Fitting a nanobody to a DUF1659 protein

A phenylalanine, its aromatic ring set between a valine and an arginine in the sequence, stood out on one strand of the target, a DUF1659 domain-containing protein from Bacillota. The binder was a nanobody of 123 residues, with three variable loops (CDR1, CDR2 and CDR3) on a supporting framework. Every structure and binding effect described here was a computed estimate, presumably reasonable but never measured.

Target sequence: MAGWGGDFMAVDAIPVTSVLVARFAVGLDGEGNPVFRTRRWSNVKPEAADQAVYDAALALAGLQVHPLNAVQRQVTSELVEA

Starting nanobody: EVQLLESGGGEVQPGGSLRLSCAASGFTFSLYVMSWYRQAPGKQREWVSIILGLGSTYYAESVKGRFTISRDNAKNTLYLQMSSLRAEDTAVYYCARNPEPDDDYYRSEPDYWGQGTLVTVKP

In silico complex, binder last:
Amino acid sequence: MAGWGGDFMAVDAIPVTSVLVARFAVGLDGEGNPVFRTRRWSNVKPEAADQAVYDAALALAGLQVHPLNAVQRQVTSELVEA
Amino acid sequence: EVQLLESGGGEVQPGGSLRLSCAASGFTFSLYVMSWYRQAPGKQREWVSIILGLGSTYYAESVKGRFTISRDNAKNTLYLQMSSLRAEDTAVYYCARNPEPDDDYYRSEPDYWGQGTLVTVKP
């Protein structure tokens, strides 16, 4: 029963940080390449629902004129024994 | 492994319409800015239209009001609807992908191109 490969402990991933990332297109260069600016908000609760985070990004995008290109959520988790 | 495959080119009379398609594979299509470029004989390749990941669009002044870029993220397909075509629209049209930005300031140049599809507007 004990031995190599047969005695693993359960491991949980505990989210510890959550960052909202929003990318805006601030214009095109003379060759038509989009130029982006990224905004980050690092105080997003790890347990907040993805929809709530996305809705917040849309609300923030509505306060300025540059088109929103992407919304992302970066989550860092700590791996711990159960 | 990234592939972009244009289709829909052909001959058309002035004032006519064509719809170009670009089938994309090998990447998560919905996350990328996609664009159309064209190159007429003896000229440099020029941008035509760009569509952002969330759907906002830009057009070169020479095609504004006549061309419409769109995307179907479920089918991984980029489109260019061309109408009111003119002789100066004759060119090889290329589908292009702009890479995903990862910095605060990032200029996103195309990193993959299709083989092109020829559009000829004849008298």

Residues were numbered sequentially along each chain, not by an antibody scheme, and belong to the nanobody unless marked as the target's. Each mutant was made from and compared with the baseline, the best design up to that point.

The mutant carrying Tyr58 to Phe, Pro99 to Glu and Glu109 to Arg was predicted to outperform the starting design, for which no reliable binding arrangement had emerged. Phe58 in CDR2 now lay against target Leu28, a natural pairing of nonpolar groups. In CDR3, Arg109 rested on target Asn33, while Glu99 found no lasting partner. The gain could not be assigned to any one mutation, and all three entered the baseline.

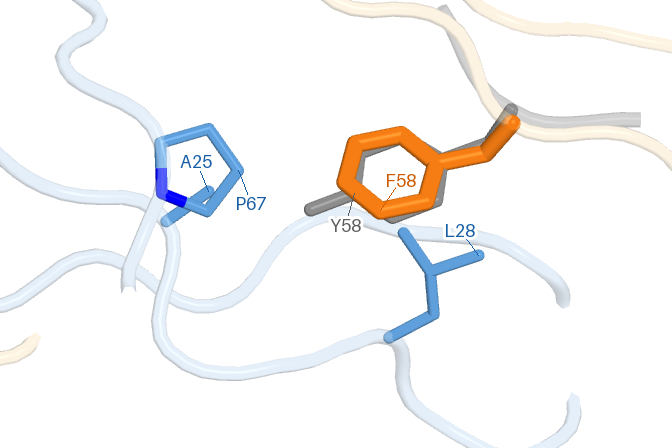
Tyr58 to Phe near target Ala25, Leu28 and Pro67, with the old side chain gray, the new one orange and target residues blue. Only one of the repeated predictions is pictured each time, with dashes for its possible hydrogen bonds; the discussion ignores those that don't recur across predictions.

In terms of modelled binding, Val33 to Met, Phe58 to Tyr and Asp104 to Ile were a step backward. Val33 in CDR1 had touched target Phe36, and Asp104 in CDR3 had formed a backbone hydrogen bond with target Thr38 and a salt bridge with target Arg40. Isoleucine could not supply that charge pairing, one possible reason why the mutant had no dependable placement. The baseline was kept.

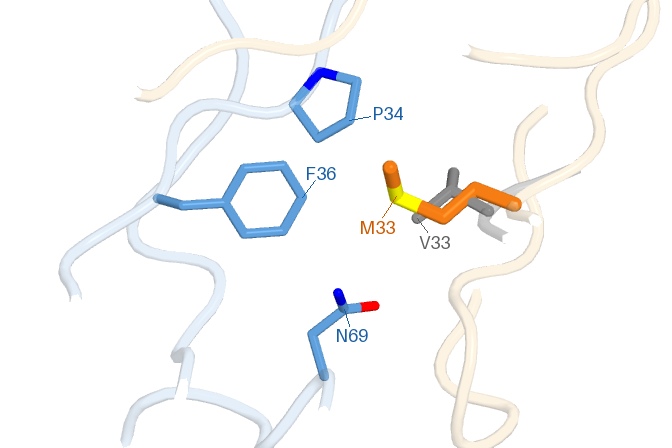
Val33 to Met, with target Pro34, Phe36 and Asn69.

Ser56 to Val with Ser108 to Trp produced much weaker predicted binding. Ser56 in CDR2 had met target Pro67, while Ser108 in CDR3 had lain against target Phe36 and bonded backbone to backbone with target Pro34. Such bonds hold two chains close, so tryptophan may have lacked room. The mutant found no convincing fit and was dropped.

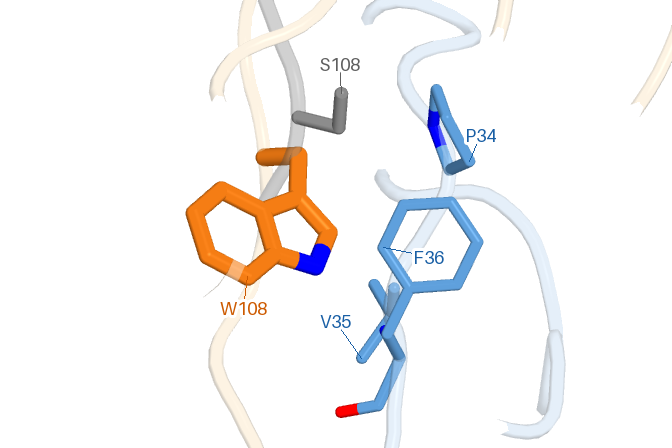
Ser108 to Trp beside target Pro34, Val35 and Phe36.

Relative to the baseline, Phe58 to Val, Asp104 to Leu and Arg107 to Trp made the computed interaction far weaker. Arg107 in CDR3 had touched target Asn33 and formed a salt bridge with target Asp29. Removing both this bridge and that of Asp104, while shrinking the side chain on target Leu28, plausibly explained why the complex became uncertain. None of the mutations was retained.

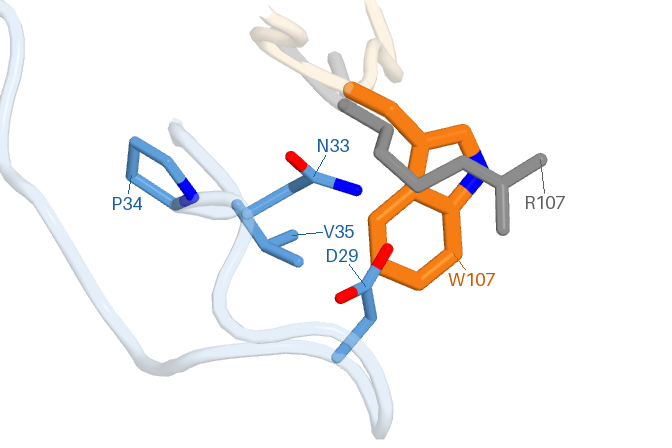
Arg107 to Trp, with target Asp29, Asn33, Pro34 and Val35.

The binder carrying Ile50 to Tyr and Leu52 to Tyr showed a large loss of predicted affinity. In the baseline's CDR2, Ile50 had fitted against target Gly32 and Pro34, and Leu52 against target Asn69. Two rigid rings were perhaps too bulky for these places, and the mutant, lacking a clear orientation, was set aside.

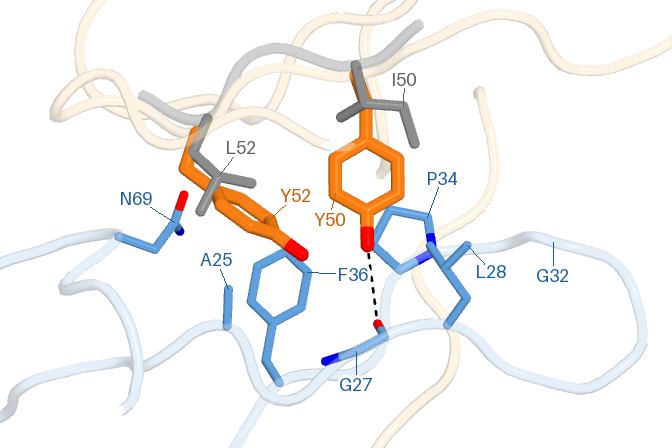
Ile50 to Tyr and Leu52 to Tyr amid target residues including Gly32, Pro34 and Asn69.

A mutant combining Leu52 to His, Gly53 to Ser and Ser56 to Thr was expected to fall far short of the baseline and was not kept. Leu52 and the backbone of Gly53 had both engaged target Asn69, with Ser56 on target Pro67. No trustworthy complex remained to show which of these CDR2 changes mattered.

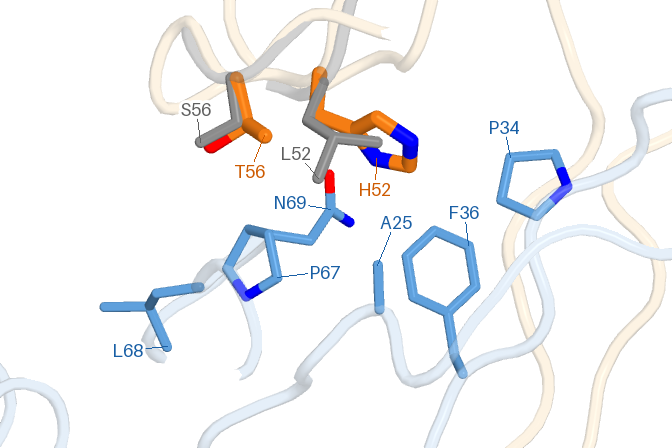
Leu52 to His and Ser56 to Thr, overlaid on the baseline's pose, near target Pro67, Leu68 and Asn69.

For computed binding, Arg107 to Leu with Ser108 to Met was a major setback, and the baseline stood. Leucine removed the charge facing target Asp29, and methionine put a long side chain where serine had nestled against target Phe36. Either could have cost the nanobody its well-defined position.

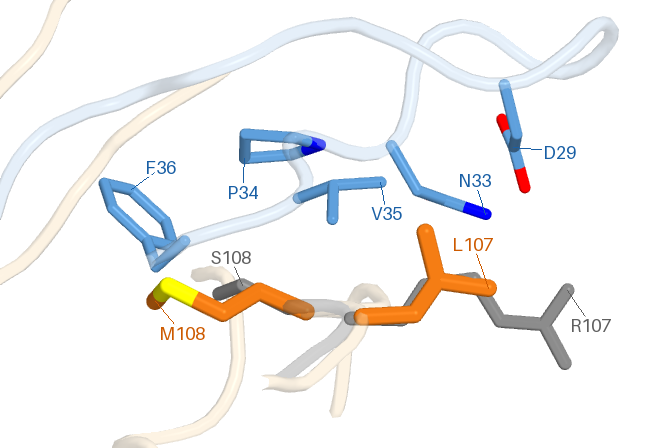
Arg107 to Leu and Ser108 to Met, with target Asp29, Asn33, Pro34 and Phe36.

What Leu52 to Phe, Tyr105 to Met and Tyr106 to Lys produced was much weaker modelled binding. In CDR3, Tyr105 had leaned on target Arg37, and Tyr106 had paired its backbone with that of target Phe36. Losing these rings may have unsettled the loop, although a ring at position 52 was again suspect. The mutant could not be placed reliably and was discarded.

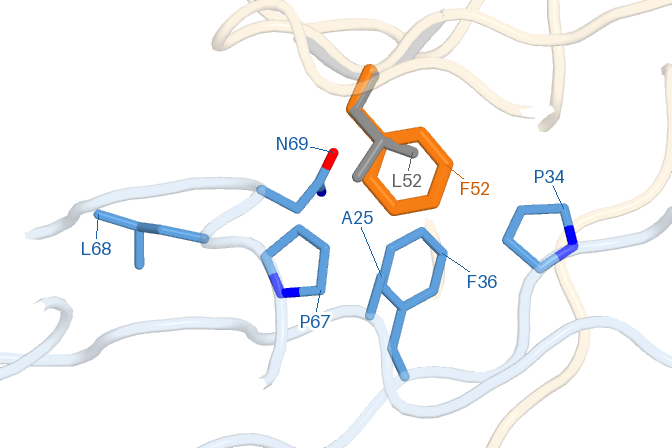
Leu52 to Phe near target Ala25, Pro34, Phe36 and Asn69.

Leu54 to Asn and Phe58 to Leu made the predicted interaction far weaker than the baseline's and were not adopted. Leu54 in CDR2 had covered target Leu68 and Asn69, and Phe58 had met target Leu28. A polar amide and a smaller side chain probably offered too little nonpolar surface, though the resulting geometry was too doubtful to confirm this.

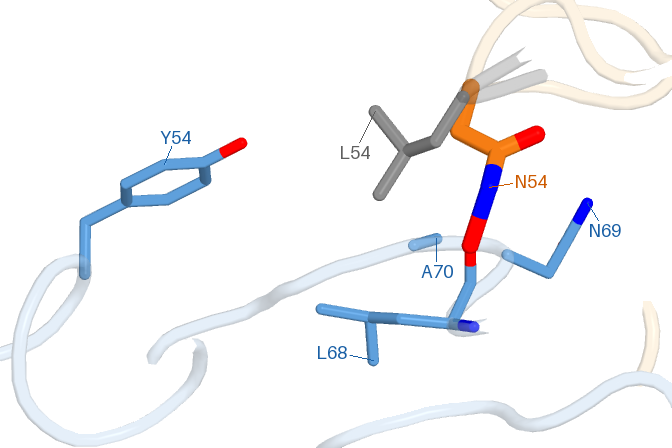
Leu54 to Asn, with target Tyr54, Leu68, Asn69 and Ala70.

Compared with the baseline, the binder with Ile50 to Leu and Ser108 to Asp showed a steep loss of computed affinity. Both original residues had engaged target Pro34. Aspartate would have brought a charge beside that proline and target Phe36, where shedding water was likely to be costly. No settled binding mode appeared, and the baseline remained.

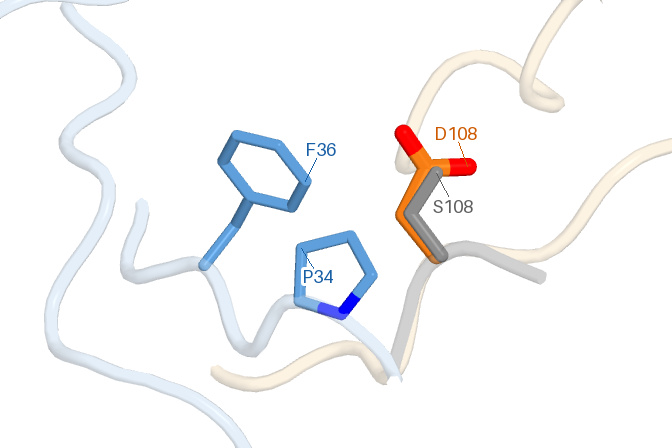
Ser108 to Asp beside target Pro34 and Phe36.

The mutant bearing Val33 to Leu, Pro101 to Asn and Ser108 to Thr was predicted to underperform the baseline by a wide margin. All three original residues had touched target Phe36, and Pro101 in CDR3 had also reached target Arg23. Even modest changes around the ring may together have spoiled the fit, which was no longer well defined. The mutant was rejected.

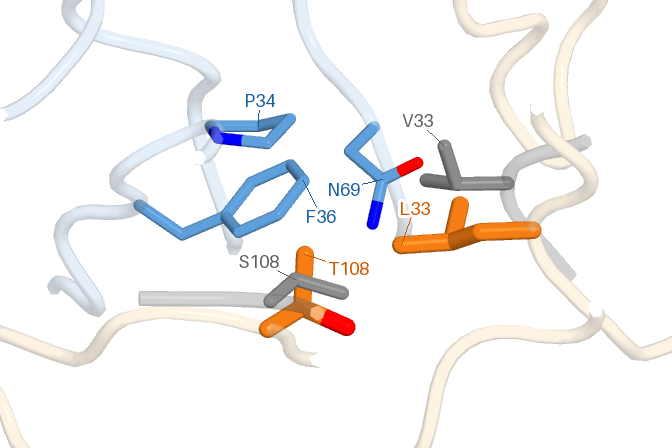
Ser108 to Thr and Val33 to Leu, with target Pro34, Phe36 and Asn69.

In expected binding, Val33 to Ala with Ser108 to Arg was a long step backward and went no further. One neighbor of target Phe36 shrank while the other grew and gained a charge. A gap, crowding or both could have explained the absence of a credible complex.

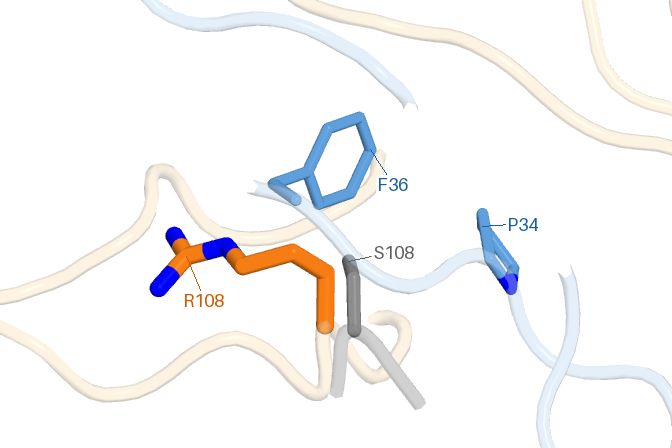
Ser108 to Arg beside target Pro34 and Phe36.

Pro101 to Gly, Asp104 to Asn and Tyr105 to Arg left predicted binding essentially unaltered. Gly101 exchanged proline's packing for a backbone hydrogen bond to target Arg23, which Tyr106 now touched too. Asn104 kept the backbone bond to target Thr38 and replaced the salt bridge to target Arg40 with a hydrogen bond. Arg105 lay on target Val35 but brought its positive charge near target Arg37. Gains and losses apparently cancelled, and the baseline was unchanged.

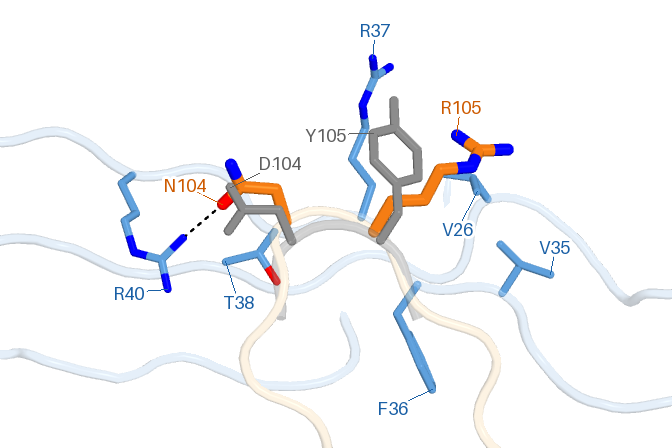
Asp104 to Asn and Tyr105 to Arg along target Val35, Arg37, Thr38 and Arg40.

Ile50 to Val, Phe58 to Tyr and Arg109 to Ser made the modelled interaction neither appreciably stronger nor weaker. Val50 kept target Pro34, now shared with Leu52, but lost target Gly32. Tyr58 still met target Leu28, and Ser109 only grazed target Asn33. Either ring therefore seemed acceptable at position 58, and Arg109 seemed dispensable. The baseline was retained.

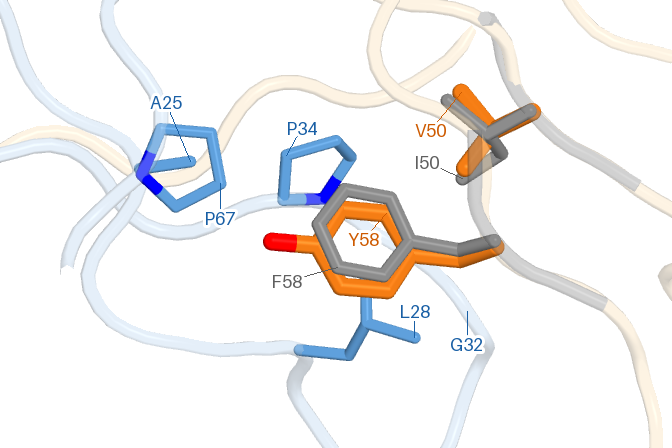
Ile50 to Val and Phe58 to Tyr, with target Leu28, Gly32, Pro34 and Pro67.

The binder carrying Gly53 to Ile, Asn98 to Tyr and Tyr105 to Glu showed a large gain in predicted affinity. Ile53 preserved the backbone hydrogen bond to target Asn69 and added packing against it. In CDR3, Asn98 had scarcely reached target Pro34, whereas Tyr98 lay against target Gly32 and Pro34 and hydrogen bonded to the glycine's backbone. Glu105 touched target Val35 and formed a salt bridge with target Arg37, complementing a charge that tyrosine had merely leaned on.

Elsewhere, Phe58 reached target Pro67 and Arg107 bonded to the backbone of target Asn33, although Arg107 and Arg109 each lost some packing. Each mutation offered a plausible benefit, but none was tested alone. Together they became the new baseline.

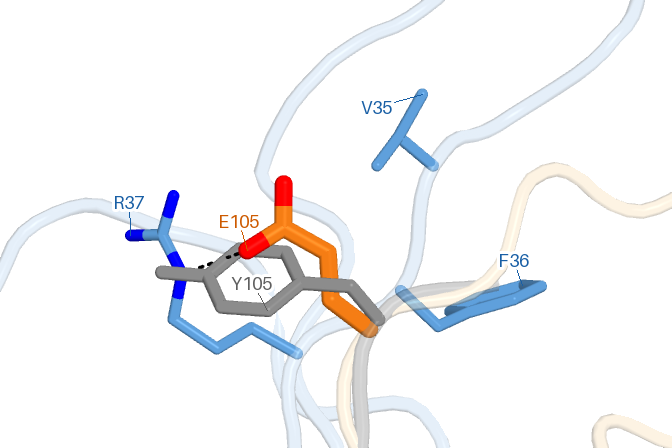
Tyr105 to Glu, with target Val35, Phe36 and Arg37.

The mutant with Glu100 to Gln and Pro101 to Lys was computed to outperform this baseline. Position 100 had no persistent contact before or after, and Lys101 only brushed target Arg23, where proline had packed against both it and target Phe36. These contacts did not explain the gain. The loop may have settled differently, since the Asp103 backbone now bonded to target Arg23, Tyr106 lay on target Phe36 and Arg107 regained its packing on target Asp29, though Asp104 packed less on target Thr38. Both mutations were carried forward.

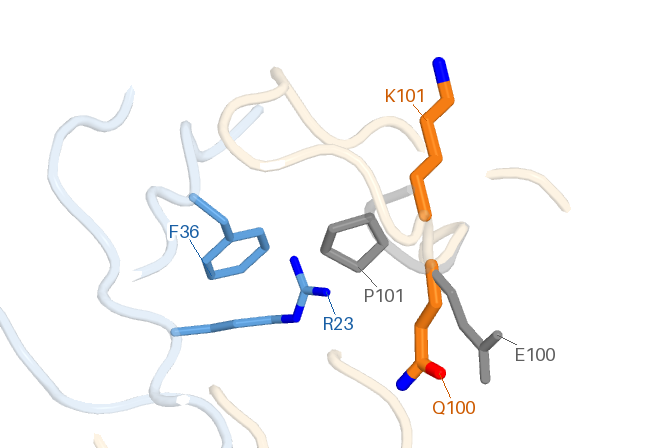
Pro101 to Lys and Glu100 to Gln, with target Arg23 and Phe36.

In terms of predicted binding, Ile50 to Trp, Leu54 to Val and Tyr98 to Val were a large step backward. Trp50 spread from target Pro34 onto target Ala25 and Leu28, while Phe58 lost its hold on that leucine. Val54 gained a backbone bond with target Asn69 but left target Leu68. Val98 gave up target Gly32 and hardly reached target Pro34, and framework residues Tyr37 and Trp47 parted from target Glu31. The new contacts apparently failed to repay those lost, and the mutant was dropped.

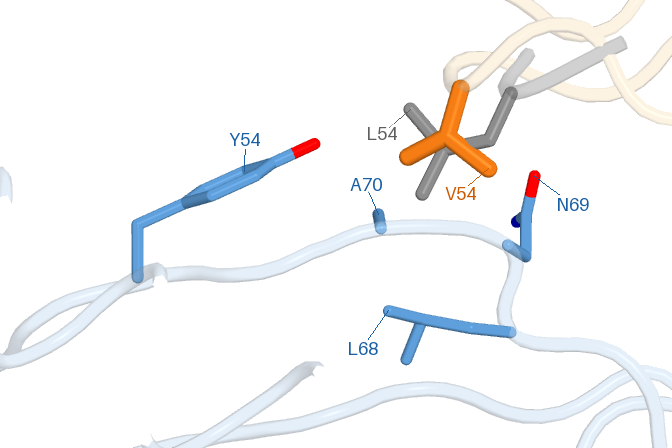
Leu54 to Val near target Tyr54, Leu68, Asn69 and Ala70.

The best design overall thus carried Gly53 to Ile, Tyr58 to Phe, Asn98 to Tyr, Pro99 to Glu, Glu100 to Gln, Pro101 to Lys, Tyr105 to Glu and Glu109 to Arg. It was predicted to bind far better than the start, with moderate confidence in its modelled interface.

Final nanobody: EVQLLESGGGEVQPGGSLRLSCAASGFTFSLYVMSWYRQAPGKQREWVSIILILGSTFYAESVKGRFTISRDNAKNTLYLQMSSLRAEDTAVYYCARYEQKDDDEYRSRPDYWGQGTLVTVKP

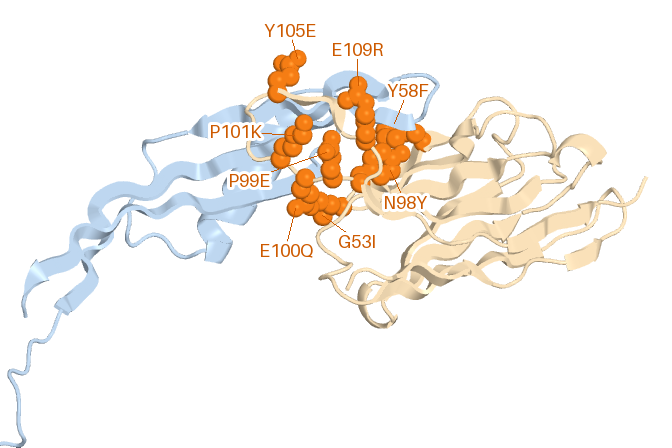
The whole final complex, with the target pale blue, the nanobody pale orange and side chains that differ from the start as orange spheres.

The predictions favored a CDR3 running alongside the target's strand, with the backbones of Asp104, Tyr106 and Ser108 bonded to target Thr38, Phe36 and Pro34 respectively. Complementary charges lined this pairing: Asp104 faced target Arg40, Glu105 faced target Arg37, and Arg107 faced target Asp29. Around it, they favored Val33 on target Phe36, a compact aliphatic residue at 50 and tyrosine at 98 on target Pro34, an aromatic ring at 58 on target Leu28, and nonpolar Ile53 and Leu54 by target Asn69. Framework Tyr37 and Trp47 held the target loop around its Glu31.

The predictions disfavored mutants that replaced the small Ser108, altered Val33 or Leu54, put rings at 50 or 52, removed the ring at 58, or exchanged the charges at 104 and 107 for hydrophobic side chains. Because these mutations always came with others, each warning remained an inference. On the whole, the models preferred a binder that left room for close backbone pairing, answered the target's charges and added packing without displacing the contacts already in place.